# Side-chain changes in a minibinder against a Saccharospirillum DUF3024 protein

The starting design was a 72-residue helical minibinder, modelled against the strands and adjoining loops of a DUF3024 domain-containing protein from Saccharospirillum.

Target sequence: METSLVVSDGLPEFVHRQAQVALGRFLQESSSAGTFRGRFQKTALLIQEQQPHPLTGDTVLLPMALLHWRDATWRLYFRGSRGRWQRYPDAEPSVSPTPLLNQIYRDELCLFWRQ

Starting binder: VSDEDELDPDVRRWLRREGEAFYQSFVAIKRLARWEEENPSPANRAGAAALLALARRFERRAGLFEEFEAQQ

Folding the sequences together gives this model.
């Protein structure tokens, strides 16, 4: 049996569980706009859109939004034109991921849904 | 620059691998579109236009072309 440790190099357990719940609601509410997935790694939640590869038909995961936990808050990033992650303007850090996920959905600055 | 410096090193490394994997799946499409554009025929021109339109859609979403140019 493999020993599993929930430790300081990732999200605190409560923070991770809260984010999983909020992500589930976000994915359900956004399903009419596309097929999305959230992936957790260490202190981050990466939201990706699934698209078929135009030549092979294989699923391709397009990076869309990033929530990063630091200093006891979540912070929202978008991927800029140079492929670098940048803070979403005027999205205040939040102890809850829900306000930031709502920001992705509303996208008042048109940084996530521009096509 | 400073925004990415806020990210934990492991997160930055993970995001780089995700971007690199995505970039590699797309490089062949961009090169094929370029070749078809340089060798004009009705079939090649139509194929190149479709591939470039797709590449531009992914670029707007993923920053692919600018990330590629920055590495050169």
């Amino acid at each position: 049996m493999e020993t599993s440790l929930v430790v300081s190099d990732g999200l605190p357990e409560f923070v991770h569980r809260q984010a999983q719940v909020a992500l589930g609601r976000f994915l359900q509410e956004s399903s009419s706009a596309g097929t999305f997935r959230g992936r957790f790694q260490k202190t981050a939640l990466l939201i990706q859109e699934q698209q078929p590869h135009p030549l092979t038909g294989d699923t391709v995961l397009l990076p869309m939004a990033l929530l990063h936990w630091r200093d006891a808050t979540w912070r929202l990033y978008f991927r800029g034109s140079r492929g670098r992650w940048q803070r979403y303007p005027d999205a205040e850090p939040s102890v809850s991921p829900t306000p930031l996920l709502n920001q992705i959905y509303r996208d008042e600055l048109c940084l996530f849904w521009r096509q | 620059v400073s925004d990415e410096d806020e990210l934990d090193p492991d997160v930055r490394r993970w995001l780089r691998r995700e971007g690199e994997a995505f970039y590699q799946s797309f490089v062949a499409i961009k090169r094929l579109a370029r070749w078809e554009e340089e060798n004009p025929s009705p079939a090649n021109r139509a194929g190149a236009a479709a591939l470039l339109a797709l590449a531009r859609r992914f670029e707007r979403r993923a920053g692919l072309f600018e990330e590629f140019e920055a590495q050169q």

The binder's acidic N-terminal loop lay against target Arg70, Arg84 and Arg87. Its first helix crossed target Ala44, Leu46 and Leu66, while its second met target Glu49, Pro54 and Leu62. All structures, and all judgments of whether a change raised, lowered or preserved binding, were computed rather than measured. Each mutant was compared with the best design up to then, called the parent sequence.

## 1. E4M

Under E4M, predicted affinity hardly moved, and the change was dropped. Methionine still rested against target Arg84 and Trp85 but lacked the hydrogen bond from binder loop residue Glu4 to the Trp85 backbone, suggesting that this bond mattered little.

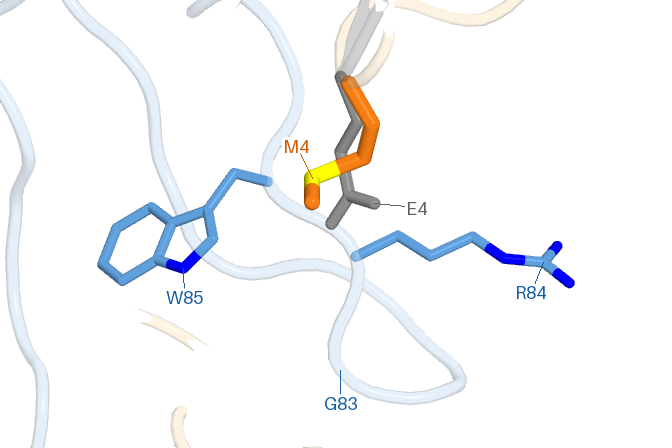
E4M beside target Arg84 and Trp85, with the old side chain gray, the new one orange and target residues blue. Only one of the repeated predictions is pictured each time, with dashes for its possible hydrogen bonds; some don't hold up in repeat predictions, and the text doesn't count them.

## 2. W14F+F58Y+E67Y

Versus the parent sequence, W14F+F58Y+E67Y was predicted to bind about equally well and was not kept. On the binder's first helix, Phe14 covered target Arg39, Gln41 and Leu46 as tryptophan had. Binder Tyr58 retained target Leu62 and exchanged Pro54 for Gln51, while Tyr67, on the third helix, gave up a salt bridge to target Arg79. Gains and losses may have cancelled.

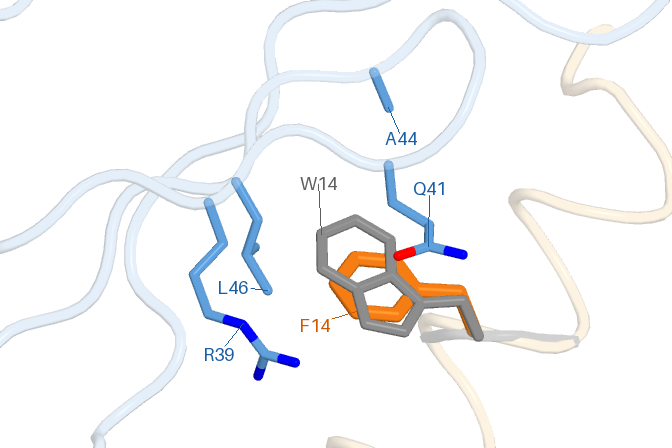
W14F with target Arg39, Gln41, Ala44 and Leu46.

## 3. E6D

Bearing E6D, the binder had essentially unchanged predicted strength, so the parent sequence stayed. The shorter loop residue kept its backbone hydrogen bond to target Arg70 but lost the hydrogen bond to Tyr77 and salt bridge with Arg87. A negative charge near these arginines may have been enough.

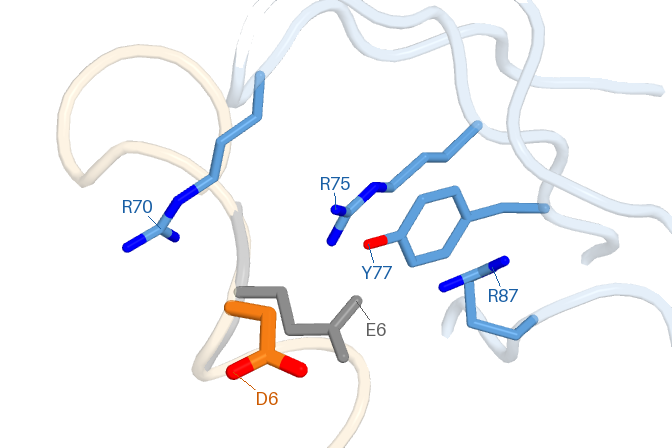
E6D with target Arg70, Arg75, Tyr77 and Arg87.

## 4. F58S

F58S improved predicted affinity and entered the parent sequence. On the binder's second helix, Phe58 had touched target Pro54 and Leu62, whereas serine reached only Leu62. Contacts disappeared elsewhere too, so the contacts do not explain the gain. Possibly the rigid ring had fitted awkwardly.

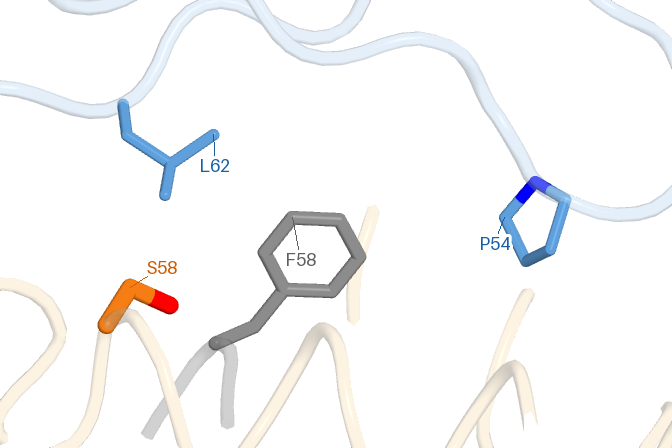
F58S with target Pro54 and Leu62.

## 5. V11F

Under V11F, predicted affinity fell sharply, and the change was rejected. Binder Val11, on the first helix, had nestled against target Ala44 and His68. The mutant could not be placed reliably on the target, so crowding by the larger ring is only an inference.

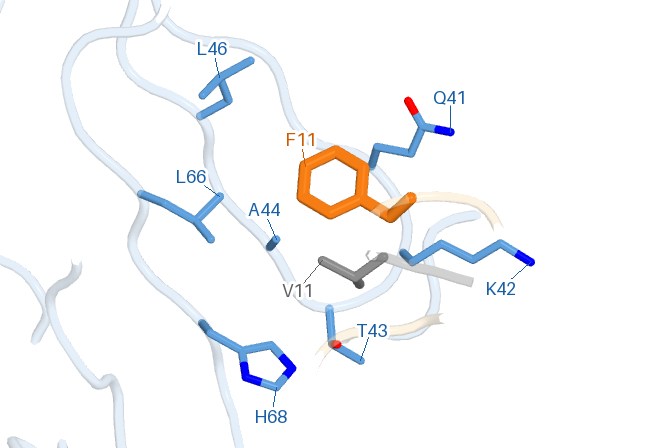
V11F with target Ala44, Leu46, Leu66 and His68.

## 6. E6L

Versus the parent sequence, E6L was predicted to bind far worse and was discarded. Binder Glu6 had engaged target Arg70, Tyr77 and Arg87, and no trustworthy complex emerged with leucine. Since aspartate had been tolerated, this site probably needed charge or polarity more than glutamate's exact reach.

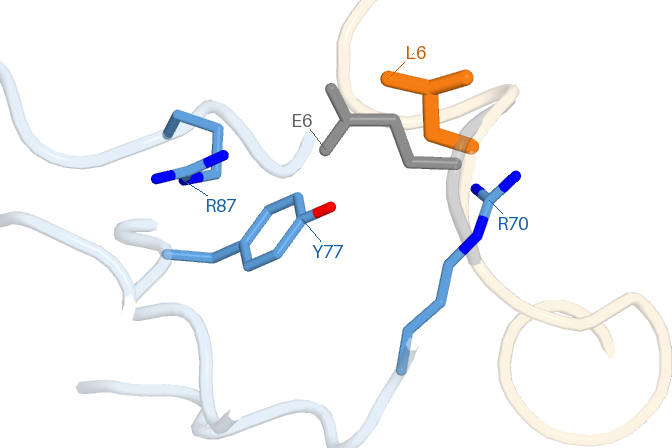
E6L with target Arg70, Tyr77 and Arg87.

## 7. R57I+R60E+R61Q

Bearing R57I+R60E+R61Q, the binder was expected to bind much less strongly, so the arginines stayed. On its second helix, Arg57 and Arg61 had formed salt bridges with target Glu49. Arg61 had also lain against target Leu62 and Met64 and bonded to the Phe112 backbone, while binder Arg60 only grazed the surface.

The mutant had no dependable binding arrangement. Losing positive charge near target Glu49 is a plausible cause, but no single change can be blamed.

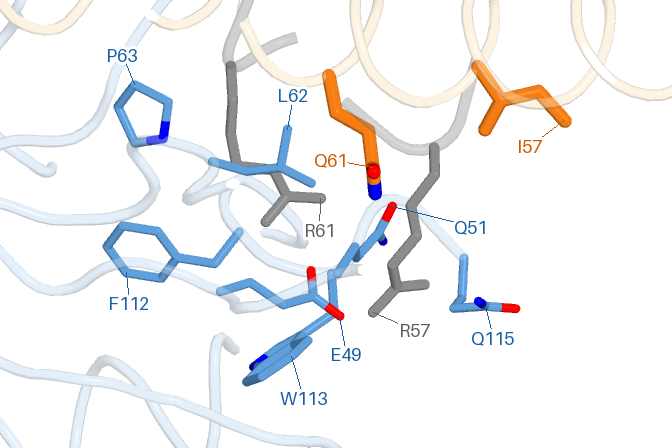
R61Q and R57I with target Glu49, Leu62, Phe112 and Gln115.

## 8. A62S

A62S weakened predicted affinity and was left out. At the end of the binder's second helix, alanine and serine alike only brushed target Arg79 and Gly83. However, binder Arg61 lost its bond to the target Phe112 backbone, and binder Ala50 left target Pro54. The added hydroxyl may have shifted how the helix sat.

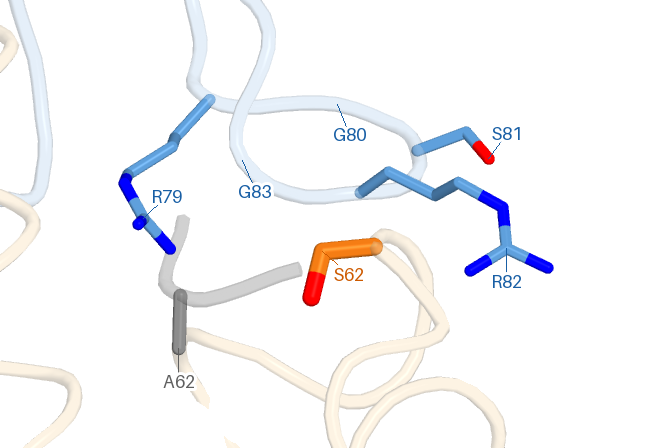
A62S near target Arg79 and Gly83, with the old binder laid onto the new pose.

## 9. S58M

Under S58M, predicted affinity rose greatly, and methionine was carried forward. Binder Ser58 had touched only target Leu62, while Met58 also reached Val60. A flexible hydrophobic chain probably filled this patch better than serine, without the constraints of an aromatic ring.

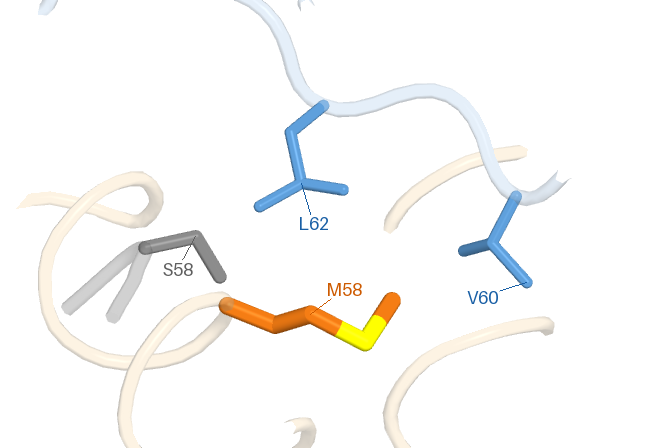
S58M with target Val60 and Leu62.

## 10. F22L

Versus the new parent sequence, F22L bound about equally well in the prediction and was not adopted. Binder Phe22, on the first helix, had covered target Leu62 and Pro63, but leucine kept only Pro63. Binder Ala62 gained contacts with target Pro63 and Arg79, perhaps offsetting lost packing at target Val60.

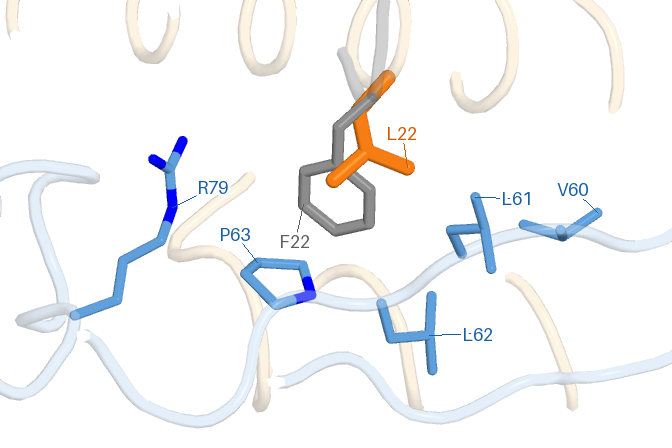
F22L with target Val60, Leu62, Pro63 and Arg79.

## 11. F22D

Bearing F22D, the binder held the target with similar computed strength, and phenylalanine stayed. Aspartate traded packing against target Leu62 and Pro63 for a salt bridge with Arg79. Lying between hydrophobic and basic groups, this position could apparently use either.

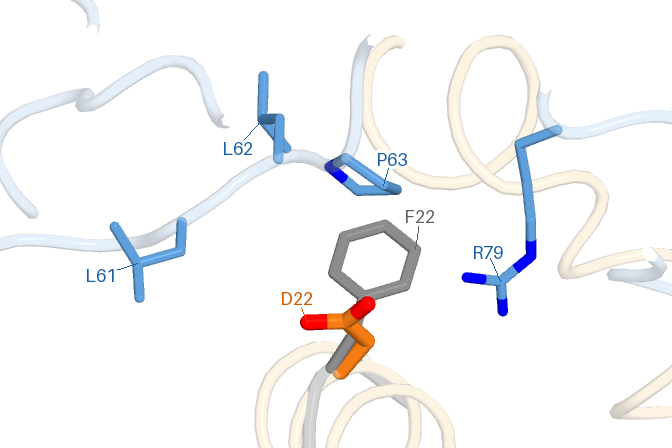
F22D with target Leu62, Pro63 and Arg79.

## 12. R60M

R60M left predicted affinity about where it was and was not retained. In this parent sequence, binder Arg60 leaned on target Gln115 and hydrogen-bonded to its backbone, whereas methionine made only glancing contact. This arginine therefore seemed dispensable, although that does not show that glutamate had been harmless here.

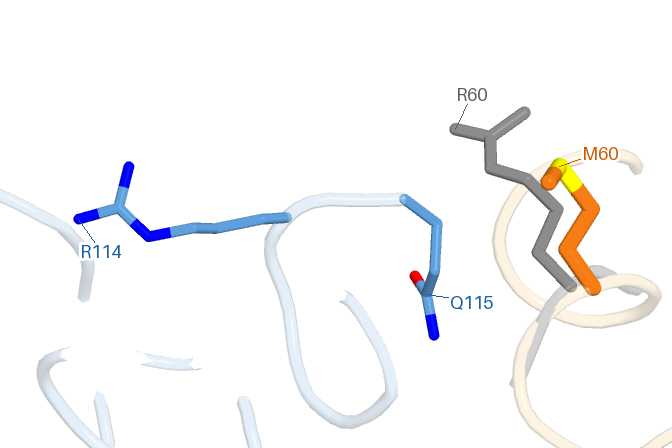
R60M with target Arg114 and Gln115.

## 13. R17Q

Under R17Q, modelled affinity stayed level, and the parent sequence stood. Neither side chain at this first-helix position made lasting contact with the target, which fits the outcome.

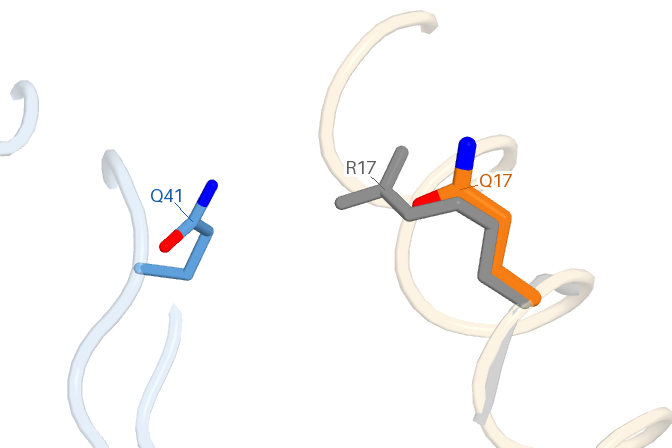
R17Q with target Gln41.

## 14. D10E+E18M+A50L

Versus the parent sequence, D10E+E18M+A50L was predicted to bind similarly and was set aside. Binder Glu10 and Leu50 preserved contacts with target Lys42 and Pro54, respectively. On the first helix, Met18 replaced a salt bridge to target Arg39 and a hydrogen bond to Gln48 with packing against Leu46. Hydrophobic contact may have compensated, though E18M was never tested alone.

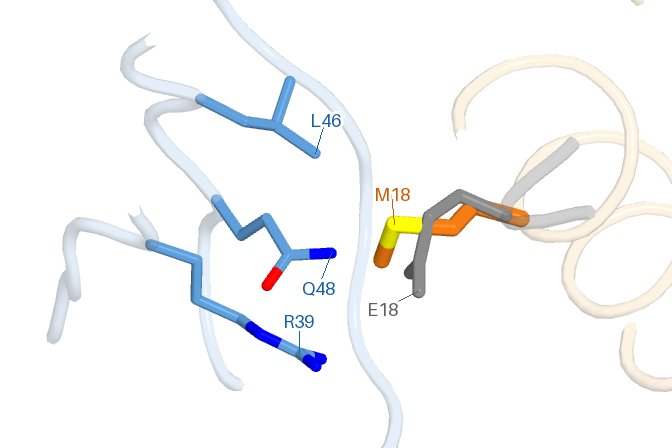
E18M with target Arg39, Leu46 and Gln48.

## 15. L52R+R57H+L64G

Bearing L52R+R57H+L64G, the binder was predicted to bind more strongly, and all three changes were kept. On its second helix, position 52 had no stable target contact before or after. Binder His57 replaced the salt bridge to target Glu49 with a hydrogen bond, staying against Gln51 but leaving Leu62.

In the following binder loop, Leu64 had made no lasting contact, whereas the Gly64 backbone bonded to target Arg79 and the Gly83 backbone. Glycine's conformational freedom may have let the loop settle closer, but its contribution was not isolated.

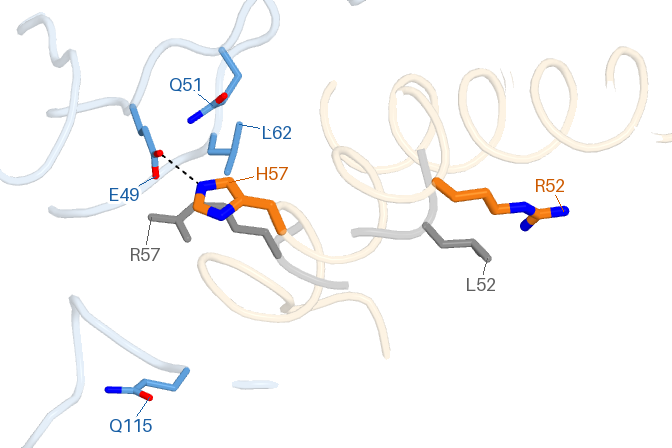
R57H and L52R with target Glu49, Gln51, Leu62 and Gln115.

## 16. F22M

F22M left computed affinity much as it was and was not taken forward. Binder Met22 lay against target Leu62 and Pro63 just as phenylalanine had, again suggesting that a ring was unnecessary.

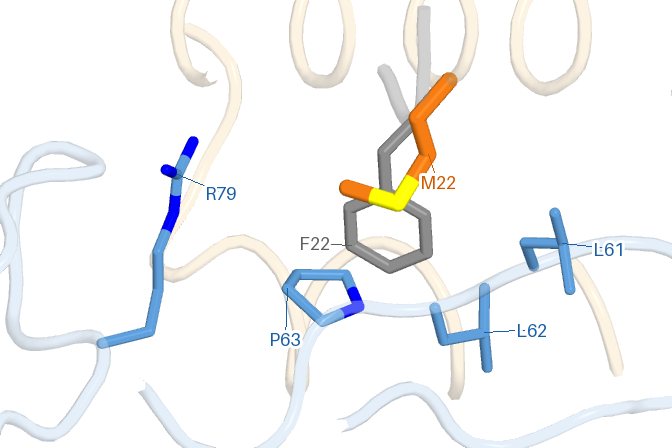
F22M with target Leu62, Pro63 and Arg79.

## 17. F22Y

Under F22Y, predicted affinity was essentially unmoved, so phenylalanine remained. Binder Tyr22 kept target Leu62 and Pro63 and also reached Arg79, while binder Gly64 lost its hydrogen bond to that arginine. The exchange may have been roughly even.

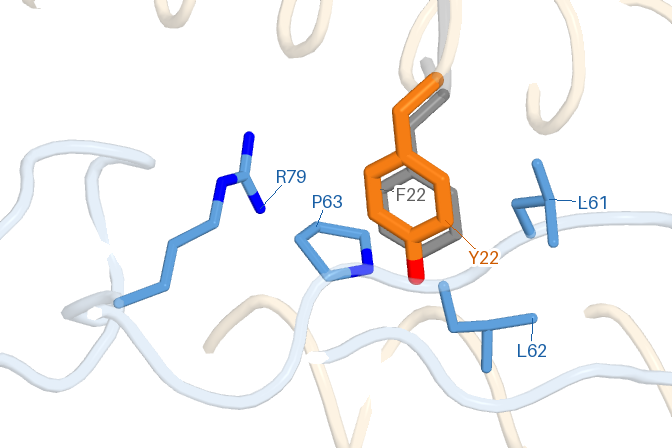
F22Y with target Leu62, Pro63 and Arg79.

## What the predictions favor

The best design was mutant 15, which differed from the start by L52R+R57H+F58M+L64G and was predicted to bind far better, with a confidently modelled interface.

Final binder: VSDEDELDPDVRRWLRREGEAFYQSFVAIKRLARWEEENPSPANRAGAAALRALARHMERRAGGFEEFEAQQ

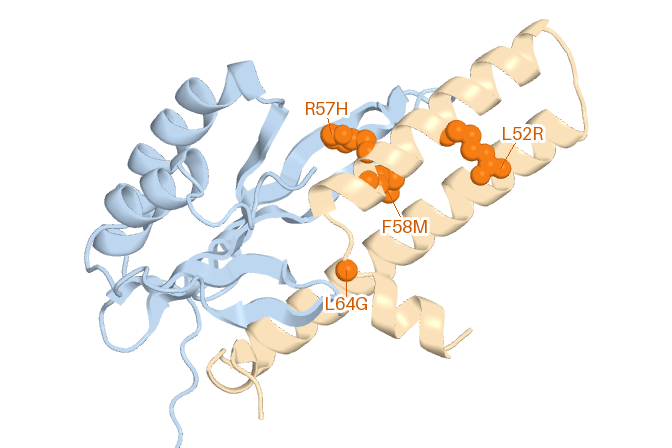
The final complex, with the target pale blue, the binder pale orange and side chains that differ from the start as orange spheres.

Near the binder's N-terminus, the predictions favor an acidic residue at position 6, facing the target's arginines, and a compact hydrophobic one at 11, against target Ala44 and His68. Binder Leu7 and Leu15 supplied packing around target Leu66, though neither was varied.

Further along, they favor flexible, hydrophobic methionine at binder position 58, against target Val60 and Leu62, and alanine at 62. They also support basic or hydrogen-bonding partners for target Glu49 at 57 and 61, and glycine at 64, although that evidence came from combined changes. Binder positions 4, 17, 60 and especially 22 tolerated the alternatives tried.

The predictions argue against a bulky ring at binder position 11, a hydrophobic residue at 6, serine at 62, and stripping the positive charge from 57, 60 and 61 together.